The starting design is a 64-residue minibinder with two helices, set against bacterial translation initiation factor IF-3. Its second helix supplies most of the interface, running across the target's strands and loops and on to a target helix, which the beginning of the first helix also touches. Nothing here was measured: structures and outcomes alike are computed predictions.

Target sequence: MAKPTVNVNQAIRAREIRVVGANSEQLGIMPLNEALALAESQQLDLVEVSPTAVPPVCRIMDYGKFKYQQSKKLQEAKKKQSHVVVKEVKLRPKTDEHDLQFKIKHVRRFIEEGNKAKVTLVFRGREITHMEFGVRALERVASEIEDIAVIEMKPKMEGRSMFMIVAPKVKK

Starting design: SRLIRELIAEVRETQRQIDEAIRAIRNASSPRAAQAAANRWTDLEVKKFELVLLLILAIEDANQ

Predicted complex (target, then binder):
């Protein structure tokens, strides 16, 4: 369910429920009214965590505090994912096959480590009149890593350089 | 996003464990074994609830 309705306290309809206490105690199966009274005596809420279970599973908790804690957990998880680094690998338009394979191995390693790679071609002198060699070289690199990476930014000229950015594929 | 995919994977694994616990309740050879499986089942249901709500929050955040 993409948008479940959470039943709390008087919204719970079942006659009999399985209750988990505020400290994760297994309180067993009891009538709804008994569980409501128990939660109230602790100044907490009764929350139906699994309405489809038989009997439904409910937990005693401060639901407002719980929602706040979930928001905090989200923010912490986002911080952990902000460590993605973009690593740069430089090429020439006429890089020989041996050197190209060496550079591709570096790109593969960066992607396997969870980082993005900026693959940059620098044109010197008259090389800029043959931009098609740059496009072909970047396309070759992209094809060699397509099993583990996607193109995040297609080849783009910036001054006398052409670059693309590749990122790791998301696991299925 | 990576976070969303990880949360989906955790929900799926938790559901698999729930299904196992339900089968253990059905197949229990004694009342004590059935109760142990039921306790594991309810813990997993709480875990799934927490993961699903976190997943919903992550999806809503990504759409903002």
């Amino acid at each position: 369910m993409a948008k479940p309705t959470v039943n709390v306290n008087q919204a719970i309809r079942a006659r009999e429920i399985r209750v988990v206490g505020a400290n994760s105690e297994q309180l067993g199966i009891m009538p709804l009214n008994e569980a409501l009274a128990l939660a109230e005596s602790q100044q907490l809420d009764l929350v139906e965590v699994s309405p489809t279970a038989v009997p439904p599973v409910c937990r005693i908790m401060d639901y407002g505090k719980f929602k706040y804690q979930q928001s905090k957990k989200l923010q912490e998880a986002k911080k952990k994912q902000s460590h993605v680094v973009v690593k740069e690998v430089k090429l020439r338009p006429k890089t020989d096959e041996h050197d190209l394979q060496f550079k591709i191995k570096h790109v593969r390693r960066f992607i396997e480590e969870g980082n993005k790679a900026k693959v940059t071609l620098v044109f010197r002198g008259r090389e800029i009149t043959h931009m098609e060699f740059g496009v072909r070289a970047l396309e070759r690199v992209a094809s060699e890593i397509e099993d583990i990476a996607v193109i995040e930014m297609k080849p783009k000229m910036e001054g006398r350089s052409m670059f693309m950015i590749v990122a790791p594929k998301v696991k299925k | 996003s990576r976070l969303i995919r990880e949360l989906i994977a955790e929900v799926r694994e938790t559901q698999r464990q729930i299904d196992e616990a339900i089968r253990a309740i059905r197949n229990a050879s004694s009342p004590r074994a059935a109760q142990a499986a039921a306790n594991r089942w309810t813990d997993l249901e709480v875990k799934k609830f927490e993961l699903v709500l976190l997943l919903i929050l992550a999806i809503e955040d990504a759409n903002q």

Each variant is compared with the parent sequence, meaning the best design so far. Substituted residues always belong to the binder.

## Alanine in place of Leu54

In which direction does this second-helix substitution push binding?

Result: Downward, by prediction. Leucine rests against Lys73 and Leu74 of the target helix, whereas alanine only grazes target Gln70. Binder Glu50 also loses its backbone hydrogen bond with that glutamine. The site seems to need nonpolar bulk, and leucine stays.

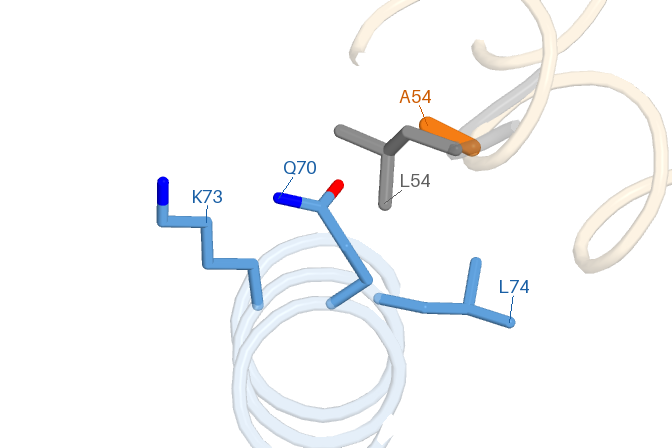
Alanine (orange) in place of Leu54 (gray), with target Gln70, Lys73 and Leu74 in blue. Here and below, any dashes link polar atoms that lie close in one sampled model; the text counts only contacts that most of the models share.

## Alanine in place of Thr42, leucine in place of Ala62

Would these second-helix substitutions tighten or loosen the grip on the target?

Result: Tighten it, as modelled. Alanine keeps threonine's contact with target Arg18 but gives up a hydrogen bond to target Gln26. Position 62 makes no lasting contact before or after. The contacts don't explain the gain, and neither substitution can take sole credit. Both carry forward.

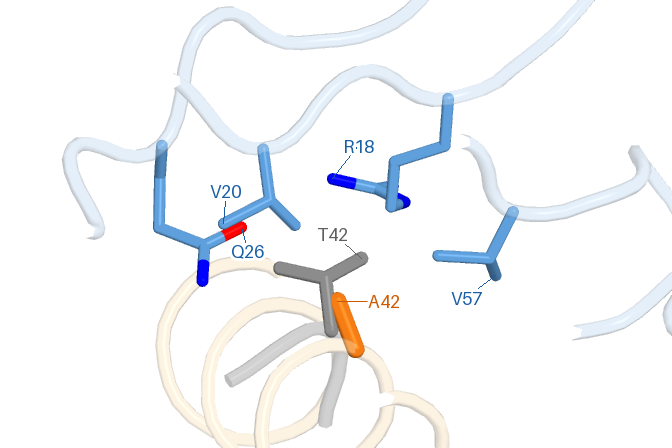
Alanine in place of Thr42, with target Arg18, Val20, Gln26 and Val57.

## Glutamine in place of Leu3

How would you describe the impact of this first-helix substitution on binding?

Result: Strongly negative, in the prediction. Leucine sits against Ala77 of the target helix, while glutamine merely brushes it and nearby Leu74, Lys78 and Gln81. Binder Leu54 also trades target Leu74 for Gln70. A polar amide probably suits alanine's methyl group poorly. Leu3 stays.

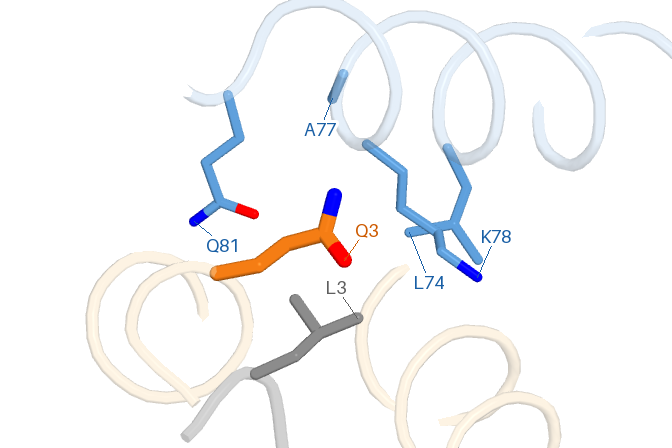
Glutamine in place of Leu3, with target Leu74, Ala77, Lys78 and Gln81.

## Glutamine in place of Leu53

Would you expect this second-helix substitution to destabilise the complex?

Result: No, the complex is predicted to be stabilised. Both side chains lie against target Phe66, so the contacts offer no clear reason. Perhaps the site is partly exposed, letting glutamine touch the ring while its amide meets water. Gln53 joins the parent sequence.

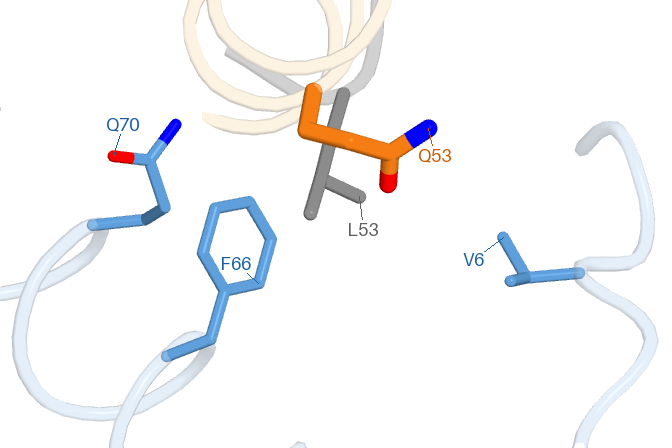
Glutamine in place of Leu53, with target Val6, Phe66 and Gln70.

## Glutamine in place of Trp41

How does this variant bind compared with the parent sequence?

Result: It is predicted to bind more tightly. Tryptophan, on the second helix, presses against target Arg18, Ala53 and Val57, while glutamine only skims that alanine. Lost contact doesn't explain a gain, though the large ring may have hindered the helix from settling. Gln41 is kept.

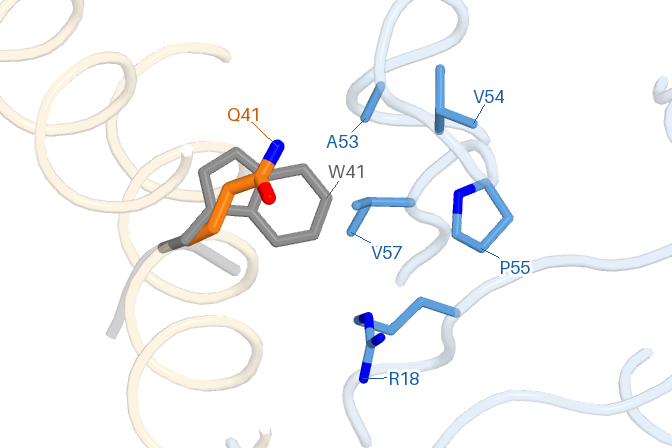
Glutamine in place of Trp41, with target Arg18, Ala53 and Val57.

## Tyrosine in place of Asn39

Which way does this second-helix substitution move binding?

Result: Nowhere much; predicted binding stays put. Either residue leans on Gln26 in a target loop and shares a backbone hydrogen bond with it, so the ring appears to add little. Asn39 remains.

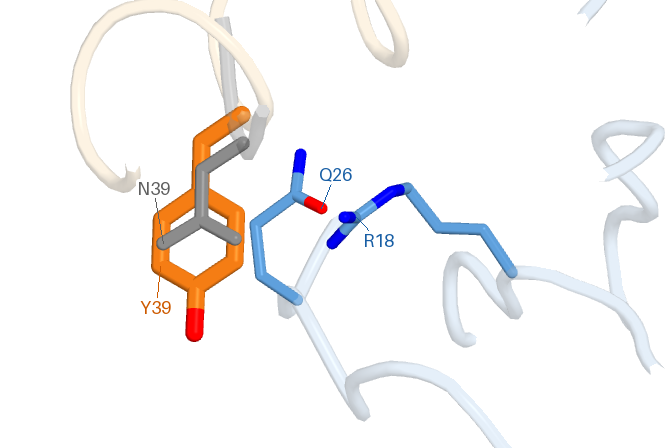
Tyrosine in place of Asn39, with target Arg18 and Gln26.

## Phenylalanine in place of Leu54, glutamate in place of Asp61

Would this second-helix pair strengthen or weaken the grip?

Result: Neither, the prediction suggests. Phenylalanine keeps target Lys73 and Leu74 and adds Gln70. Glutamate, like aspartate, touches target Leu74 and forms a salt bridge with Lys78. Meanwhile, binder Leu3 loses target Ala77, so gains and losses may cancel. Neither substitution is kept.

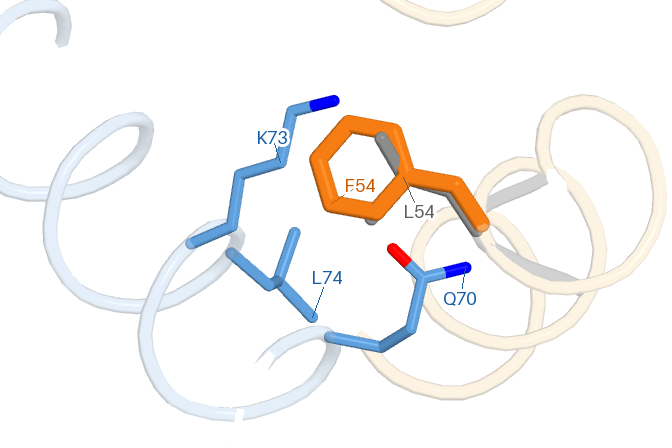
Phenylalanine in place of Leu54, with target Gln70, Lys73 and Leu74.

## Leucine in place of Gln35

What impact does this second-helix substitution have on binding?

Result: A negligible one, as computed. Both side chains scarcely reach target Arg18, probably leaving leucine little surface to bury. Gln35 stays.

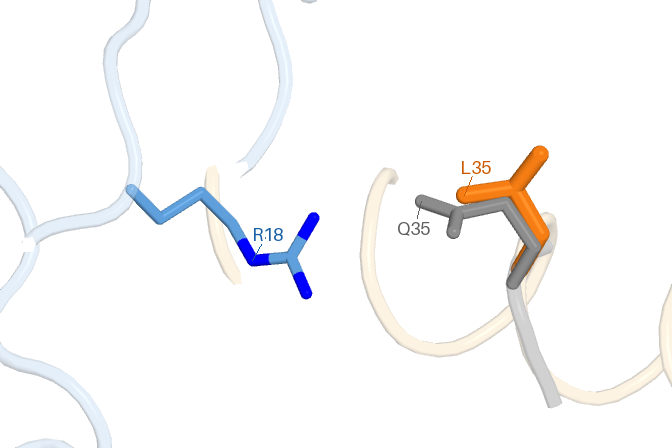
Leucine in place of Gln35, with target Arg18.

## Tyrosine in place of Gln35

Would you expect an aromatic ring here to destabilise the complex?

Result: No, predicted stability is about the same. Glutamine's faint touch on target Arg18 disappears, and tyrosine finds no regular partner. Binder Ile56 picks up target Lys3, without evident benefit. The parent sequence stands.

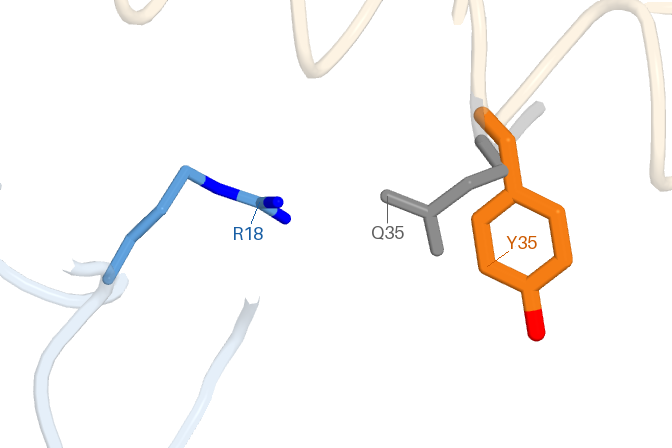
Tyrosine in place of Gln35, with target Arg18.

## Tyrosine in place of Ala42

How does this variant's binding compare with that of the parent sequence?

Result: It is predicted to be weaker. Alanine touches target Arg18, and tyrosine extends to Gln26 and Val57 as well. The ring may be crowding a spot where the helix lies close to the target's strands. Ala42 is retained.

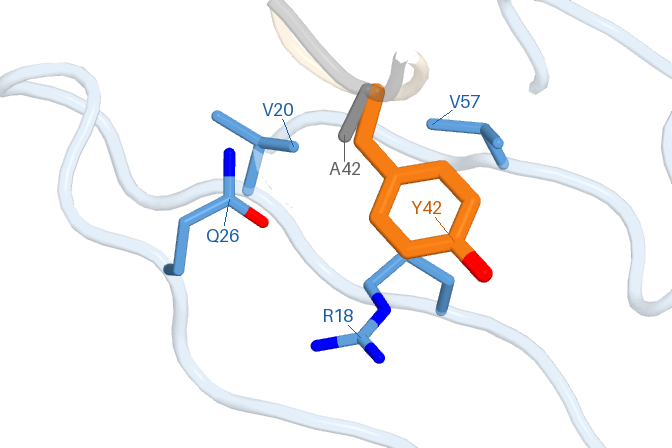
Tyrosine in place of Ala42, with the old binder overlaid on the new pose beside target Arg18, Val20, Gln26 and Val57.

## Leucine in place of Ile56

In which direction does this second-helix substitution shift binding?

Result: In neither; modelled binding holds about level. These equally sized nonpolar side chains both rest on Pro4 in a target loop, where branching seems to matter little. Ile56 stays.

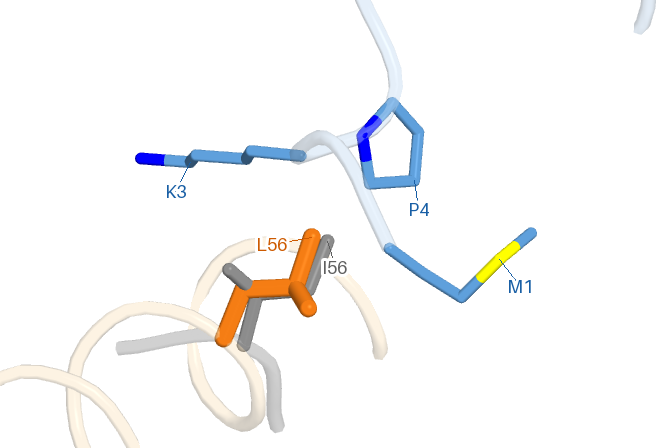
Leucine in place of Ile56, with target Met1, Lys3 and Pro4.

## Lysine in place of Arg5, alanine in place of Glu60

Would this pair tighten or loosen the hold on the target?

Result: Likely neither, by prediction. On the first helix, lysine drops arginine's glancing contact with target Val170 and Lys171. On the second, alanine removes a salt bridge to target Lys3. Binder Glu6 gains a hydrogen bond to target Gln81, possibly compensating. Neither substitution carries forward.

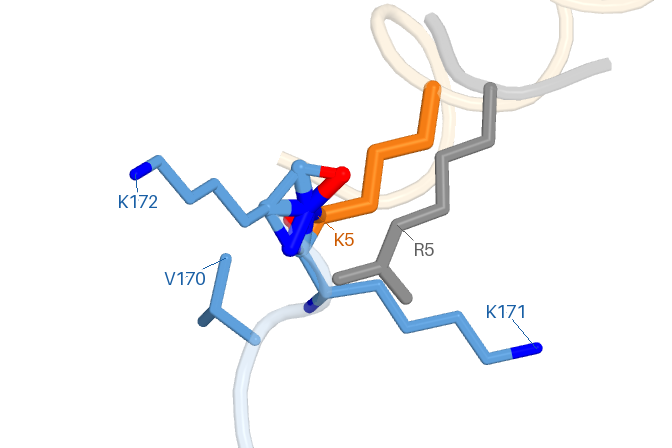
Lysine in place of Arg5, with target Val170, Lys171 and Lys172.

## Tryptophan in place of Glu60

How would you describe this substitution's effect on binding?

Result: Negligible, as modelled. The salt bridge to target Lys3 gives way to a light touch on target Met1. Since both replacements of Glu60 are tolerated, that bridge probably contributes little, as is common for charge pairs exposed to water. Glu60 remains.

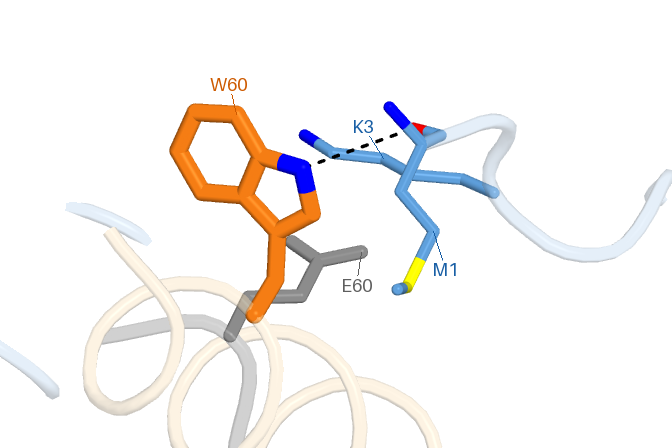
Tryptophan in place of Glu60, with target Met1 and Lys3.

## Asparagine in place of Glu50

Would you expect this second-helix substitution to make the complex less stable?

Result: No, computed stability hardly changes. Neutral asparagine loses the salt bridge to target Arg59 but preserves the contact with target Phe66 and the backbone hydrogen bond with Gln70. The charge appears dispensable, though Glu50 stays.

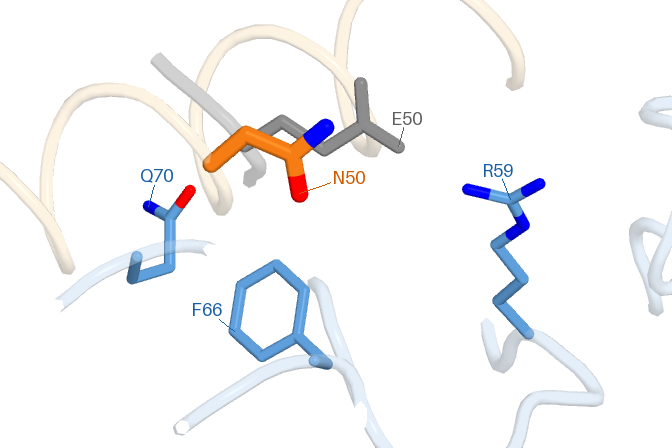
Asparagine in place of Glu50, with target Arg59, Phe66 and Gln70.

## Glycine in place of Arg5

How does this variant bind relative to the parent sequence?

Result: About equally well, in the prediction. Arginine hardly reaches target Val170 and Lys171, and glycine makes no persistent contact. Glycine often weakens helices, but no cost shows here. Arg5 is retained.

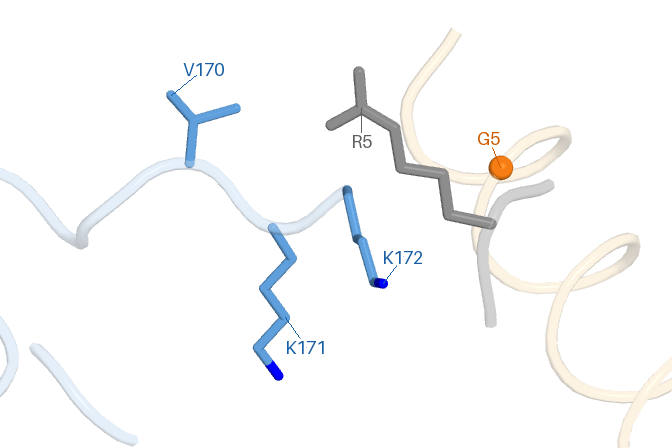
Glycine in place of Arg5, with target Val170, Lys171 and Lys172.

## Leucine in place of Asp43

Which way does this second-helix substitution push binding?

Result: Neither way, as far as the prediction shows. Aspartate's hydrogen bond to target Gln26 is exchanged for slight contact with target Val20, Ser24 and Gln26, suggesting that the bond is not essential. Asp43 stays.

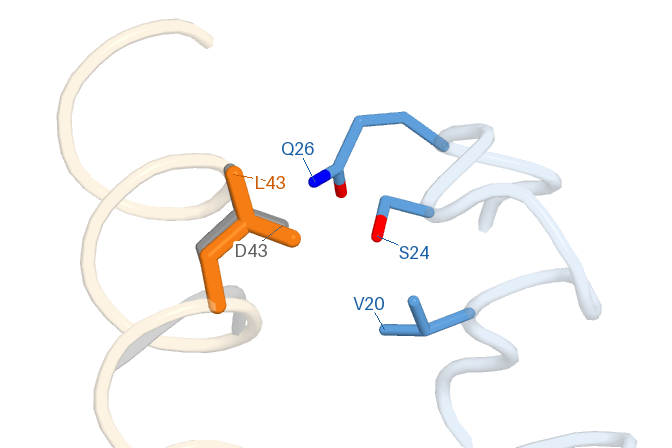
Leucine in place of Asp43, with target Val20, Ser24 and Gln26.

## Glutamate in place of Arg23

Would this first-helix charge reversal tighten or loosen the grip?

Result: Neither is expected. The position has no sustained contact with the target in either form, which probably explains the indifference to charge. Arg23 remains.

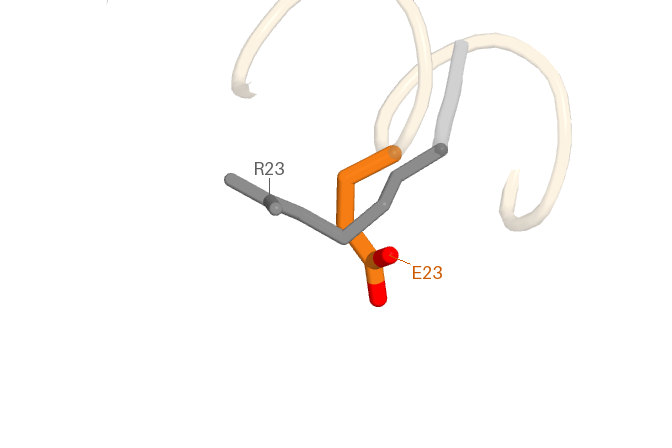
Glutamate in place of Arg23, with no target residue close enough to draw.

## What IF-3 wants from a binder

The best design has glutamine in place of both Trp41 and Leu53, alanine in place of Thr42 and leucine in place of Ala62. It is predicted to bind far better than the starting design, with a confidently modelled interface.

Final design: SRLIRELIAEVRETQRQIDEAIRAIRNASSPRAAQAAANRQADLEVKKFELVQLLILAIEDLNQ

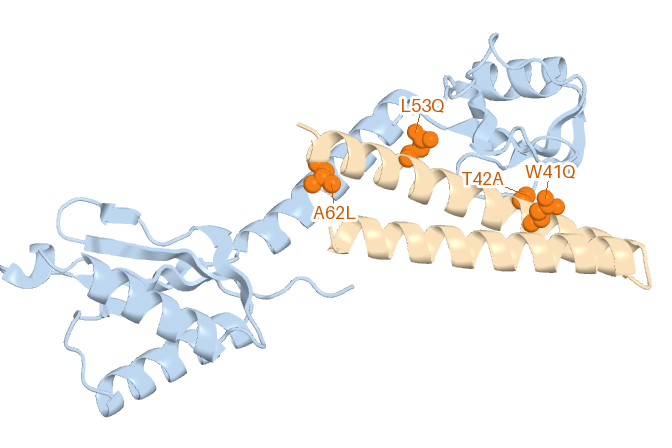
The final complex, with the target pale blue, the binder pale orange and side chains that differ from the start as orange spheres.

The predictions favor substantial nonpolar side chains against the target helix: binder Leu3 on target Ala77, and binder Leu54 on target Lys73 and Leu74. Near target Arg18 they favor less bulk, with glutamine over tryptophan at binder position 41 and alanine over tyrosine at 42. Beside target Phe66, they prefer glutamine to leucine at binder position 53.

In the middle of the interface, binder Phe49 sits among target Val6, Val47, Val49 and Phe66. Binder Glu45 hydrogen-bonds to target Ser50, binder Val46 meets target Val20 and Arg59, and farther along, binder Leu57 meets target Gln70. These positions are never varied, so their preferences are unknown, and only acidic residues are tried at binder position 61, opposite target Lys78.

The substitutions tried at binder positions 5, 23, 35, 39, 43, 50, 56 and 60 make little predicted difference, even where a salt bridge is lost. What the predictions argue against is a polar side chain like glutamine at position 3, a very small one at 54, and large aromatic rings at 41 or 42.